# Side-chain replacements in a minibinder against a YceI-like protein

The starting design is a helical minibinder of 80 residues that lays its second, third and fourth helices against the target, a lipid/polyisoprenoid-binding YceI-like domain-containing protein.

Target: MPTFSTKECAWAHVSVTLLGRTIVGLRGFEFKKTVEKEHLYAAGDLPIDIQSGQQKFEGNLKLLKFEVDMLNDAAASANYTDILEVPHDLIVITCDYKKRDTDPTRTITVSGVAFNELTLTMEQNAKMTEVTLPFLAMNIEYSN

Starting design: SDEAVYEAIAGMSLEEKQALFESQFLEMFEEDTAGIKDGEEVQRMYEELMAYVRESFKDLAQNEERLNIYLSFFYIYLRQ

Co-folded model of the target and the binder:
Amino acid sequence: MPTFSTKECAWAHVSVTLLGRTIVGLRGFEFKKTVEKEHLYAAGDLPIDIQSGQQKFEGNLKLLKFEVDMLNDAAASANYTDILEVPHDLIVITCDYKKRDTDPTRTITVSGVAFNELTLTMEQNAKMTEVTLPFLAMNIEYSN
Amino acid sequence: SDEAVYEAIAGMSLEEKQALFESQFLEMFEEDTAGIKDGEEVQRMYEELMAYVRESFKDLAQNEERLNIYLSFFYIYLRQ
Repeated sequence: MPTFSTKECAWAHVSVTLLGRTIVGLRGFEFKKTVEKEHLYAAGDLPIDIQSGQQKFEGNLKLLKFEVDMLNDAAASANYTDILEVPHDLIVITCDYKKRDTDPTRTITVSGVAFNELTLTMEQNAKMTEVTLPFLAMNIEYSN
Repeated sequence: SDEAVYEAIAGMSLEEKQALFESQFLEMFEEDTAGIKDGEEVQRMYEELMAYVRESFKDLAQNEERLNIYLSFFYIYLRQ
């Protein structure tokens, strides 16, 4: 279960900023935040605390093939082989959304984005085919 | 220049922006379907495309700054 998904919003707009270039993603975006938790025990049978460990931010972008092409073109213009080679501190995802039509617009900013998988088949010549880009992220911020 | 393209698009009416958006998708559609001989299949694909394009434009148009950014970058991409 994702922490956030544009599928569950009445309205959402997603953009990717790479090296100062911004591309709007038409299909959507979702992410999951997890935090490791562990009980701490002492002499008794019951825990004395719950400890928080590492946080993990991961998700995926759903883009059309031509949108992926535009991201790879942006990477190539900066002399990277493709979007997988771009350092994470150069990529930001921004999502404006409303859960319901009557809600105020809210913004999610995902920073330090690293795309870690790109799967394109030889049969996917169409520019309008949906592509999923998994990613890891350094931070997620919420603002109004 | 990229800035000049953005300014030209930003100055367009909403109707002109929708026409530009649709034409950009139709250009890609022609490329994607050039090898398909079945006219009925192409027609069904076209109808599916236009339904998608109209919904996508409606969503993008809710934020005009984002619409202008998308149109300008998409225009530049197609001209490469």

The binder's Phe25, Met28, Tyr70, Phe74 and Tyr77 gather around target Phe66. Helix 2 also meets the target loop carrying Lys127 and Met128, while helices 3 and 4 reach the strand bearing target Trp11 and His13. All structures and binding effects here are computed, not measured. Each candidate makes one replacement in the parent, the best design so far.

## Tyrosine 77 to glycine

In the glycine 77 variant, predicted recognition of the target is poorer than in the parent. The tyrosine lies against target Phe66, Asp69 and Met70 and hydrogen-bonds to Asp69. Glycine offers neither ring nor hydroxyl, which probably explains why this candidate cannot be placed reliably.

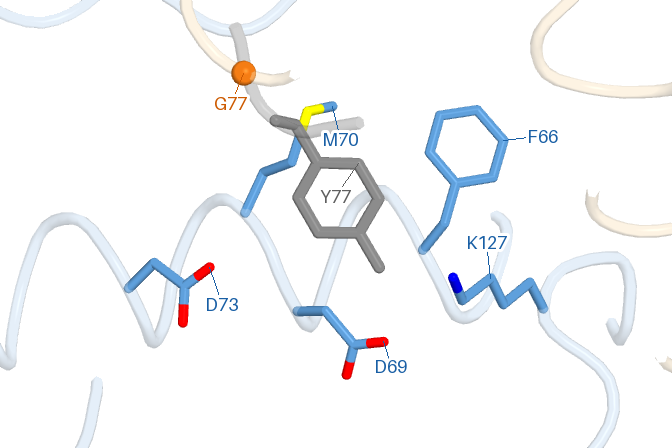
Tyrosine 77 to glycine, overlaid on the parent's pose, with the old residue gray, the new one orange and target residues including Phe66, Asp69 and Met70 blue. Only one of the repeated predictions is pictured each time, with dashes for its possible hydrogen bonds; only those that persist from model to model count as bonds in the text.

## Aspartate 32 to tyrosine

Predicted affinity with tyrosine at 32 stands below the parent's. The aspartate hydrogen-bonds to the backbone of target Lys127 and Met128, a job well suited to a small carboxylate. A bulky ring presumably cannot take its place, and no convincing binding mode emerges.

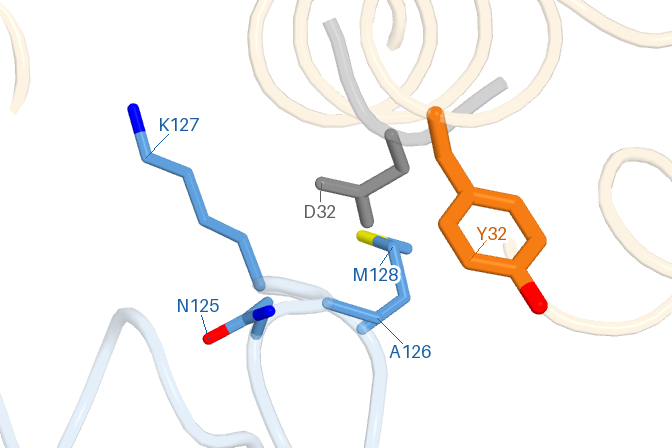
Aspartate 32 to tyrosine, overlaid on the parent's pose beside target Asn125 through Met128.

## Phenylalanine 74 to arginine

When arginine is modeled at 74, the complex is destabilized. The original ring rests on target Phe66, whereas the candidate's position is uncertain. The likely cost is putting a charge into a nonpolar contact.

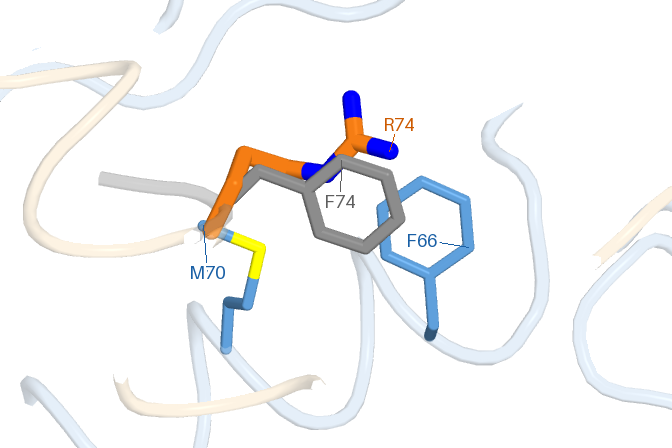
Phenylalanine 74 to arginine, near target Phe66 and Met70.

## Methionine 28 to leucine

In the leucine 28 variant, predicted recognition is greatly improved, and this candidate becomes the parent. Leucine touches the same target residues as methionine, Phe66, Lys127 and Met128, while binder Phe73 gains a contact with target Thr22. The branched, less flexible side chain may fill the space better and lose less freedom on binding.

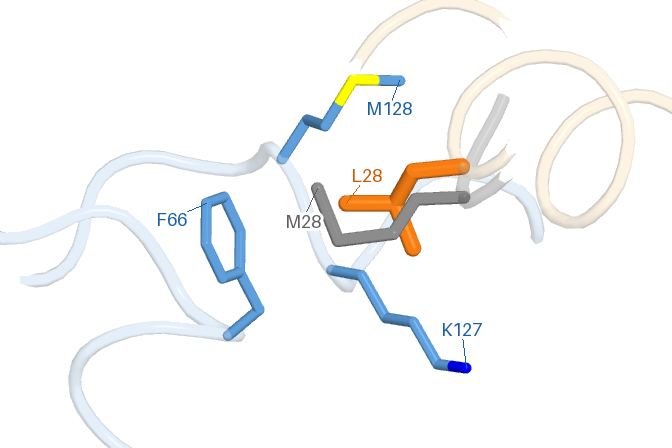
Methionine 28 to leucine, among target Phe66, Lys127 and Met128.

## Aspartate 32 to asparagine

Computed affinity with asparagine at 32 falls far below the parent's. In this parent the aspartate sits against target Met128; with the amide, the binder finds no dependable orientation. The two side chains are nearly the same size, so the negative charge appears to matter.

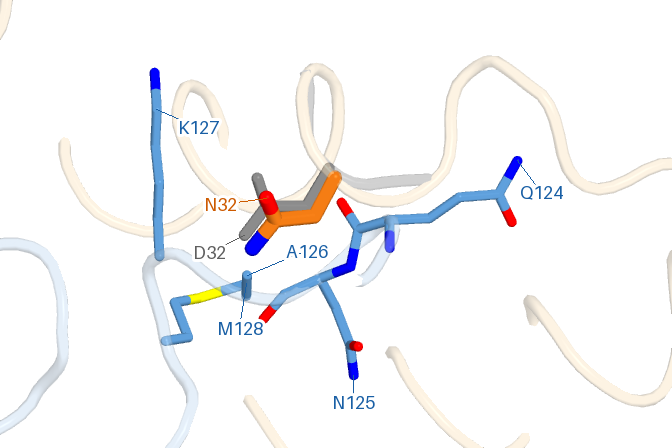
Aspartate 32 to asparagine, overlaid on the parent's pose beside target Gln124 through Met128.

## Phenylalanine 74 to valine

Modeling valine at 74 strongly destabilizes the complex and leaves its arrangement unresolved. Valine is nonpolar but probably too short to reach target Phe66 as the ring does. Taken with the arginine result, this suggests that the position needs both size and hydrophobicity.

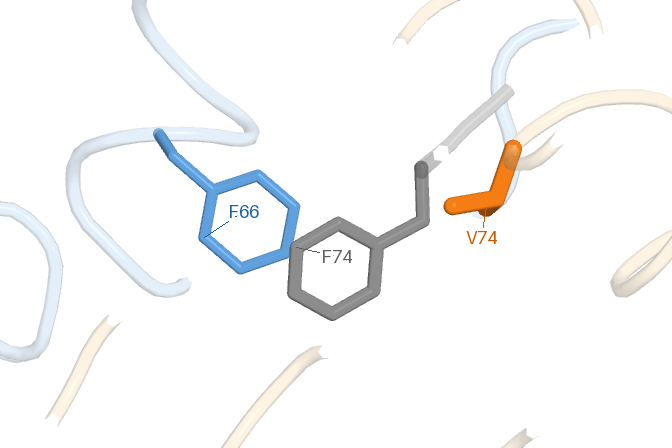
Phenylalanine 74 to valine, opposite target Phe66.

## Tyrosine 70 to tryptophan

With tryptophan at 70, recognition is predicted to be much poorer than in the parent. Here the tyrosine lies across target Val24, Leu26 and Glu67 and hydrogen-bonds to the glutamate. The candidate has no well-defined placement, perhaps because the indole is too broad and lacks the hydroxyl.

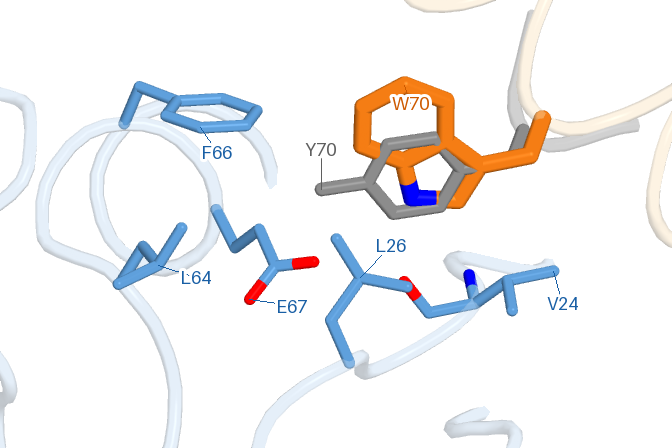
Tyrosine 70 to tryptophan, near target Val24, Leu26 and Glu67.

## Aspartate 59 to tyrosine

Expected affinity with tyrosine at 59 stands far below the parent's. The aspartate uses its backbone to hydrogen-bond to target His13. Tyrosine instead bonds to the backbone of target Ala12 and leans on target Leu26, an arrangement that seems a poor exchange for the original.

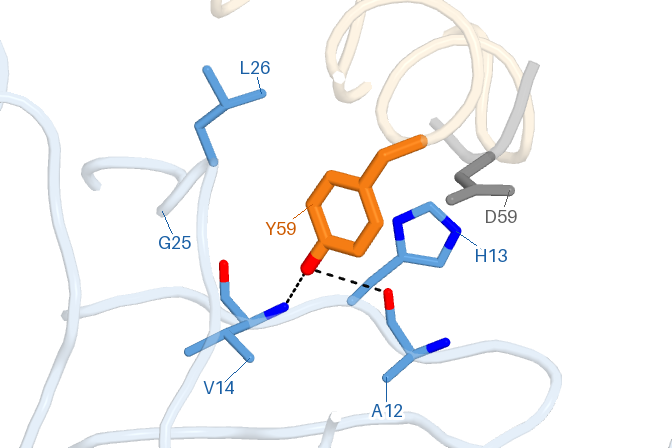
Aspartate 59 to tyrosine, near target Ala12, His13 and Leu26.

## Isoleucine 36 to threonine

With threonine at 36, the modeled complex is less stable than the parent's. Neither residue makes a persistent target contact from this binder loop, so the contacts do not explain the loss.

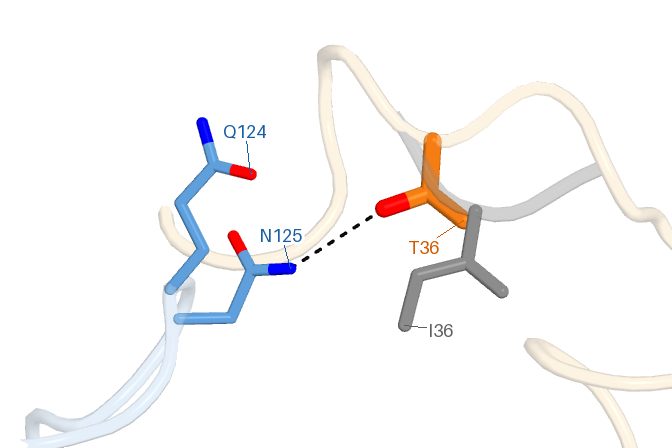
Isoleucine 36 to threonine, shown with target Gln124 and Asn125.

## Leucine 28 to glutamate

In the glutamate 28 variant, predicted recognition is far poorer than in the parent. Leucine nestles among target Phe66, Lys127 and Met128, and glutamate yields no trustworthy binding geometry. Burying a carboxylate there probably costs more than the nearby lysine could repay.

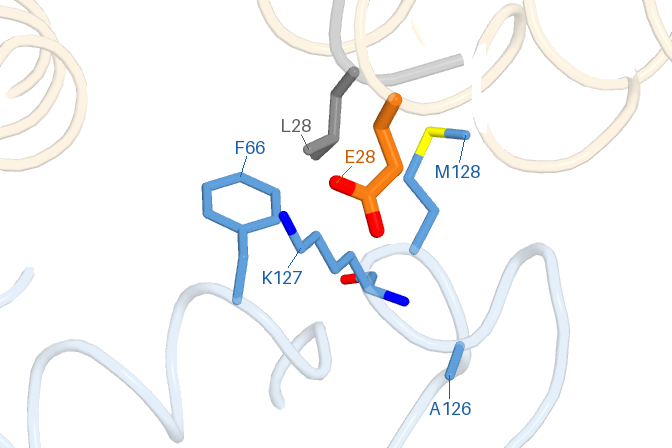
Leucine 28 to glutamate, overlaid on the parent's pose among target Phe66, Lys127 and Met128.

## Aspartate 32 to tryptophan

Predicted affinity with tryptophan at 32 drops far below the parent's. Aspartate fits against target Met128, but this candidate cannot be positioned with any certainty. As with tyrosine, the charge is gone and the ring may crowd the target loop.

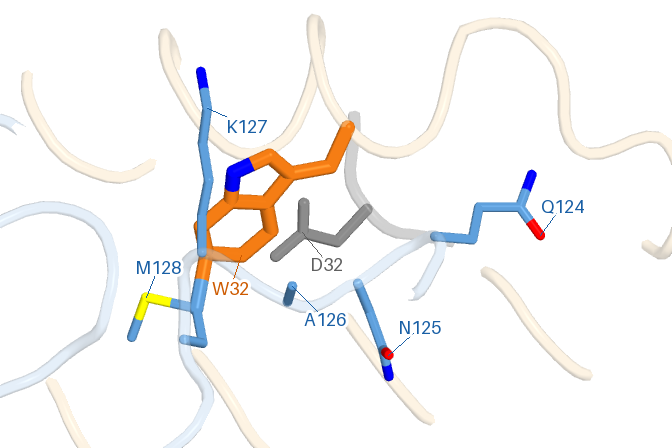
Aspartate 32 to tryptophan, beside target Gln124 through Met128.

## Phenylalanine 29 to asparagine

When asparagine is modeled at 29, the complex is destabilized. The phenylalanine, on helix 2, touches target Met128, whereas asparagine keeps no regular contact with the target. Binder Asp59 gains a backbone hydrogen bond to target Trp11, apparently too little to offset the lost nonpolar packing.

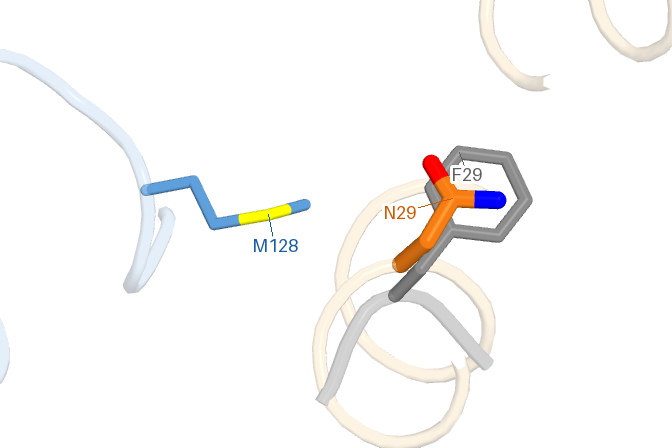
Phenylalanine 29 to asparagine, near target Met128.

## Aspartate 32 to glutamine

With glutamine at 32, computed recognition is much poorer than in the parent. The aspartate's contact with target Met128 gives way to an ill-defined complex. Since a longer amide does not rescue what asparagine loses, the carboxylate itself looks important.

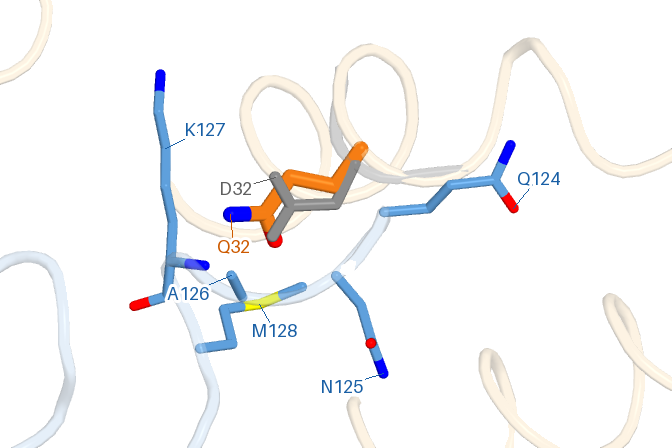
Aspartate 32 to glutamine, overlaid on the parent's pose beside target Gln124 through Met128.

## Leucine 49 to lysine

Predicted affinity with lysine at 49 stands about level with the parent's. Both residues reach target Met128 from helix 3, and binder Asp59 adds a backbone hydrogen bond to target Trp11. Lysine's hydrocarbon stem can plausibly stand in for leucine, but the replacement is not carried forward.

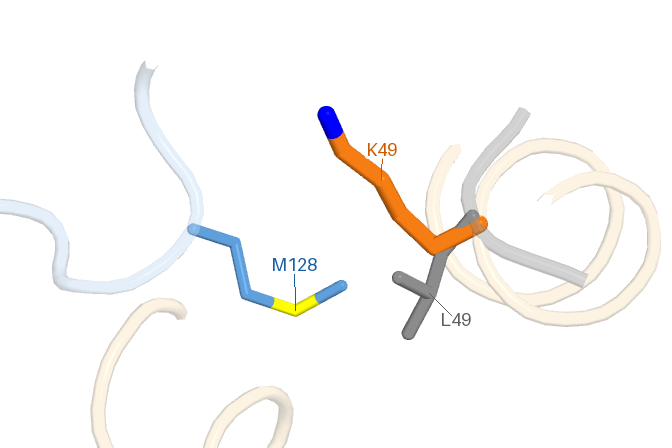
Leucine 49 to lysine, next to target Met128.

## Arginine 66 to leucine

Modeling leucine at binder position 66 stabilizes the complex, and this candidate becomes the parent. The arginine, on helix 4, lies against target His13, hydrogen-bonds to its backbone and forms a salt bridge with target Asp96. Leucine gives up those polar bonds, stays against the histidine and adds target Val24. Covering nonpolar surface may be worth more here than charged interactions that compete with water.

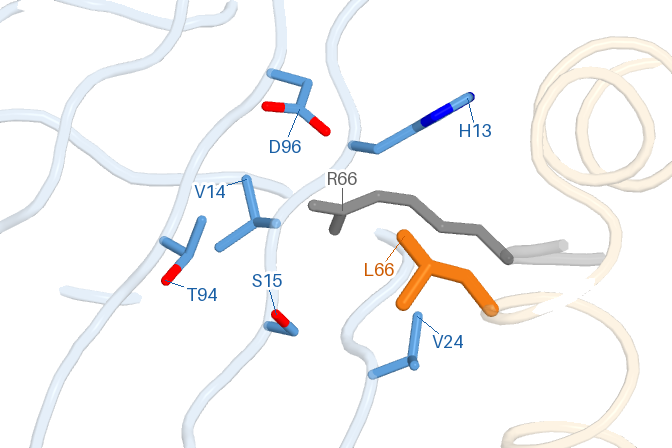
Arginine 66 to leucine, near target His13, Val24 and Asp96.

## Tyrosine 70 to histidine

In the histidine 70 variant, predicted recognition is far poorer than in the new parent. Histidine retains target Val24 and Leu26 but loses both the packing and the hydrogen bond with target Glu67, while binder Leu60 picks up target His13. Together with the tryptophan result, this suggests that tyrosine's length and hydroxyl are matched to the glutamate.

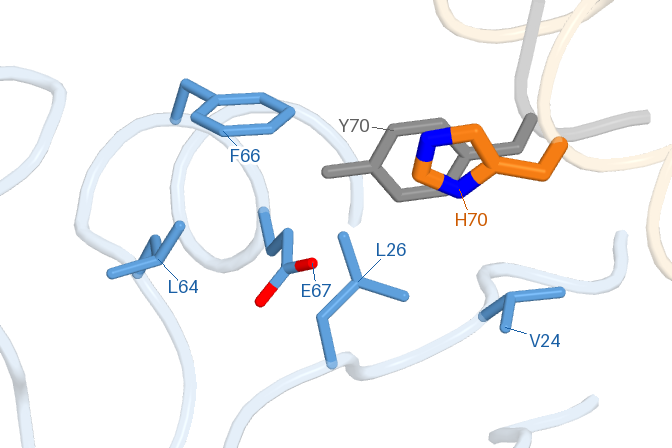
Tyrosine 70 to histidine, near target Val24, Leu26 and Glu67.

## Isoleucine 36 to leucine

Computed affinity with leucine at 36 stands below the parent's. Neither isomer consistently touches the target, but binder Asp32 loses its contact with target Lys127 and its hydrogen bond to the backbone of target Met128. The effect may be indirect, with isoleucine helping to position the aspartate.

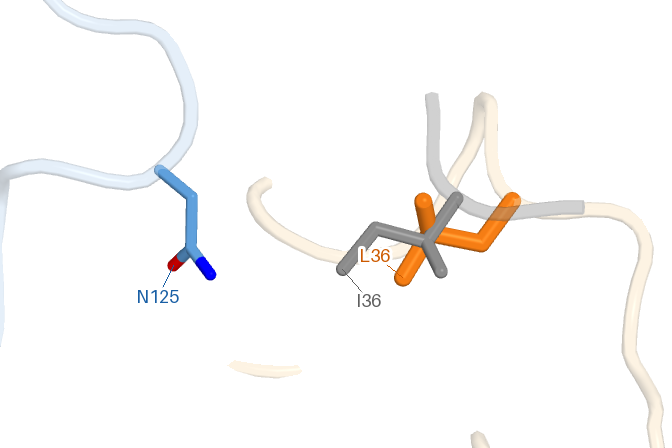
Isoleucine 36 to leucine, shown with target Asn125.

## Leucine 28 to phenylalanine

With phenylalanine at 28, the modeled complex is severely destabilized. The ring still meets target Phe66, Lys127 and Met128, and binder Phe73 gains target Met70. However, binder Asp32 no longer presses against target Lys127, nor binder Tyr70 against target Glu67. The extra bulk probably shifts the surrounding interface.

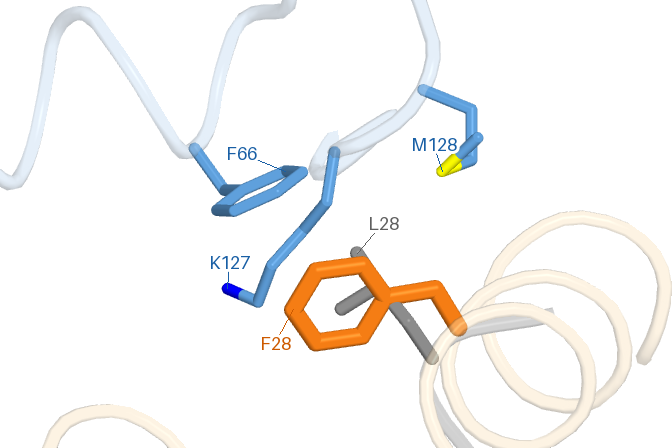
Leucine 28 to phenylalanine, among target Phe66, Lys127 and Met128.

## Phenylalanine 73 to asparagine

In the asparagine 73 variant, predicted recognition is improved over the parent, and the replacement is kept. Phenylalanine rests on target Thr22 and Ile23; asparagine hydrogen-bonds to that threonine's backbone and touches target Met70. An available backbone group on this strand seems better served by a small amide than by a ring.

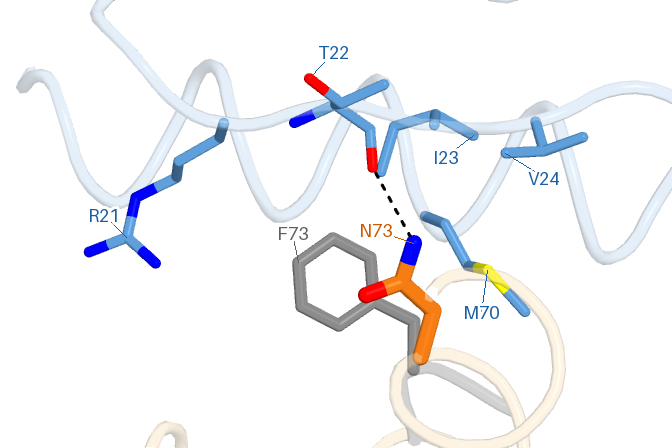
Phenylalanine 73 to asparagine, near target Thr22, Ile23 and Met70.

## The final design and what the target wants

The best design combines methionine 28 to leucine, arginine 66 to leucine and phenylalanine 73 to asparagine. It is predicted to bind far better than the start, with a well-defined interface.

Final design: SDEAVYEAIAGMSLEEKQALFESQFLELFEEDTAGIKDGEEVQRMYEELMAYVRESFKDLAQNEELLNIYLSNFYIYLRQ

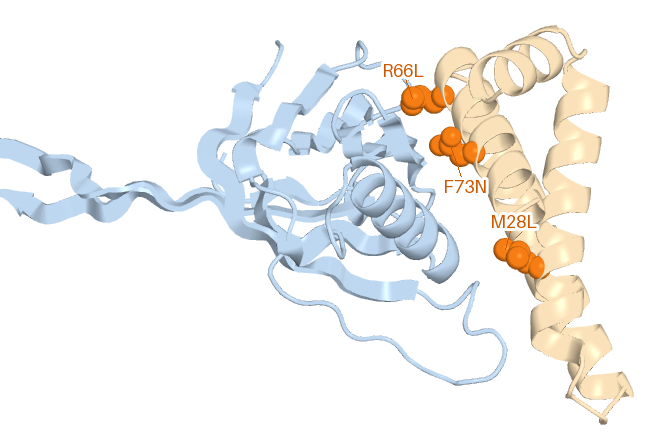
The final complex, with the target pale blue, the binder pale orange and the side chains that differ from the start as orange spheres.

The predictions favor a nonpolar cluster around target Phe66, supplied by binder Phe25, Leu28, Tyr70, Phe74 and Tyr77. Fit matters: leucine at 28 outperforms both methionine and phenylalanine, and position 74 prefers its ring to valine. Binder Tyr70 and Tyr77 add hydrogen bonds to target Glu67 and Asp69, respectively.

At the target's Lys127 and Met128 loop, the predictions favor a short carboxylate at binder position 32, with phenylalanine at 29 and isoleucine at 36; position 49 accepts either leucine or lysine. Along the target's strands, they favor leucine at binder position 66, a small hydrogen-bonding amide at 73 and the backbone bonding of binder Asp59.

The binder changes to avoid, by the same predictions, are charge at 28 or 74, extra bulk at 28 or 59, an amide or ring at 32, histidine or tryptophan at 70, and loss of the side chain at 77.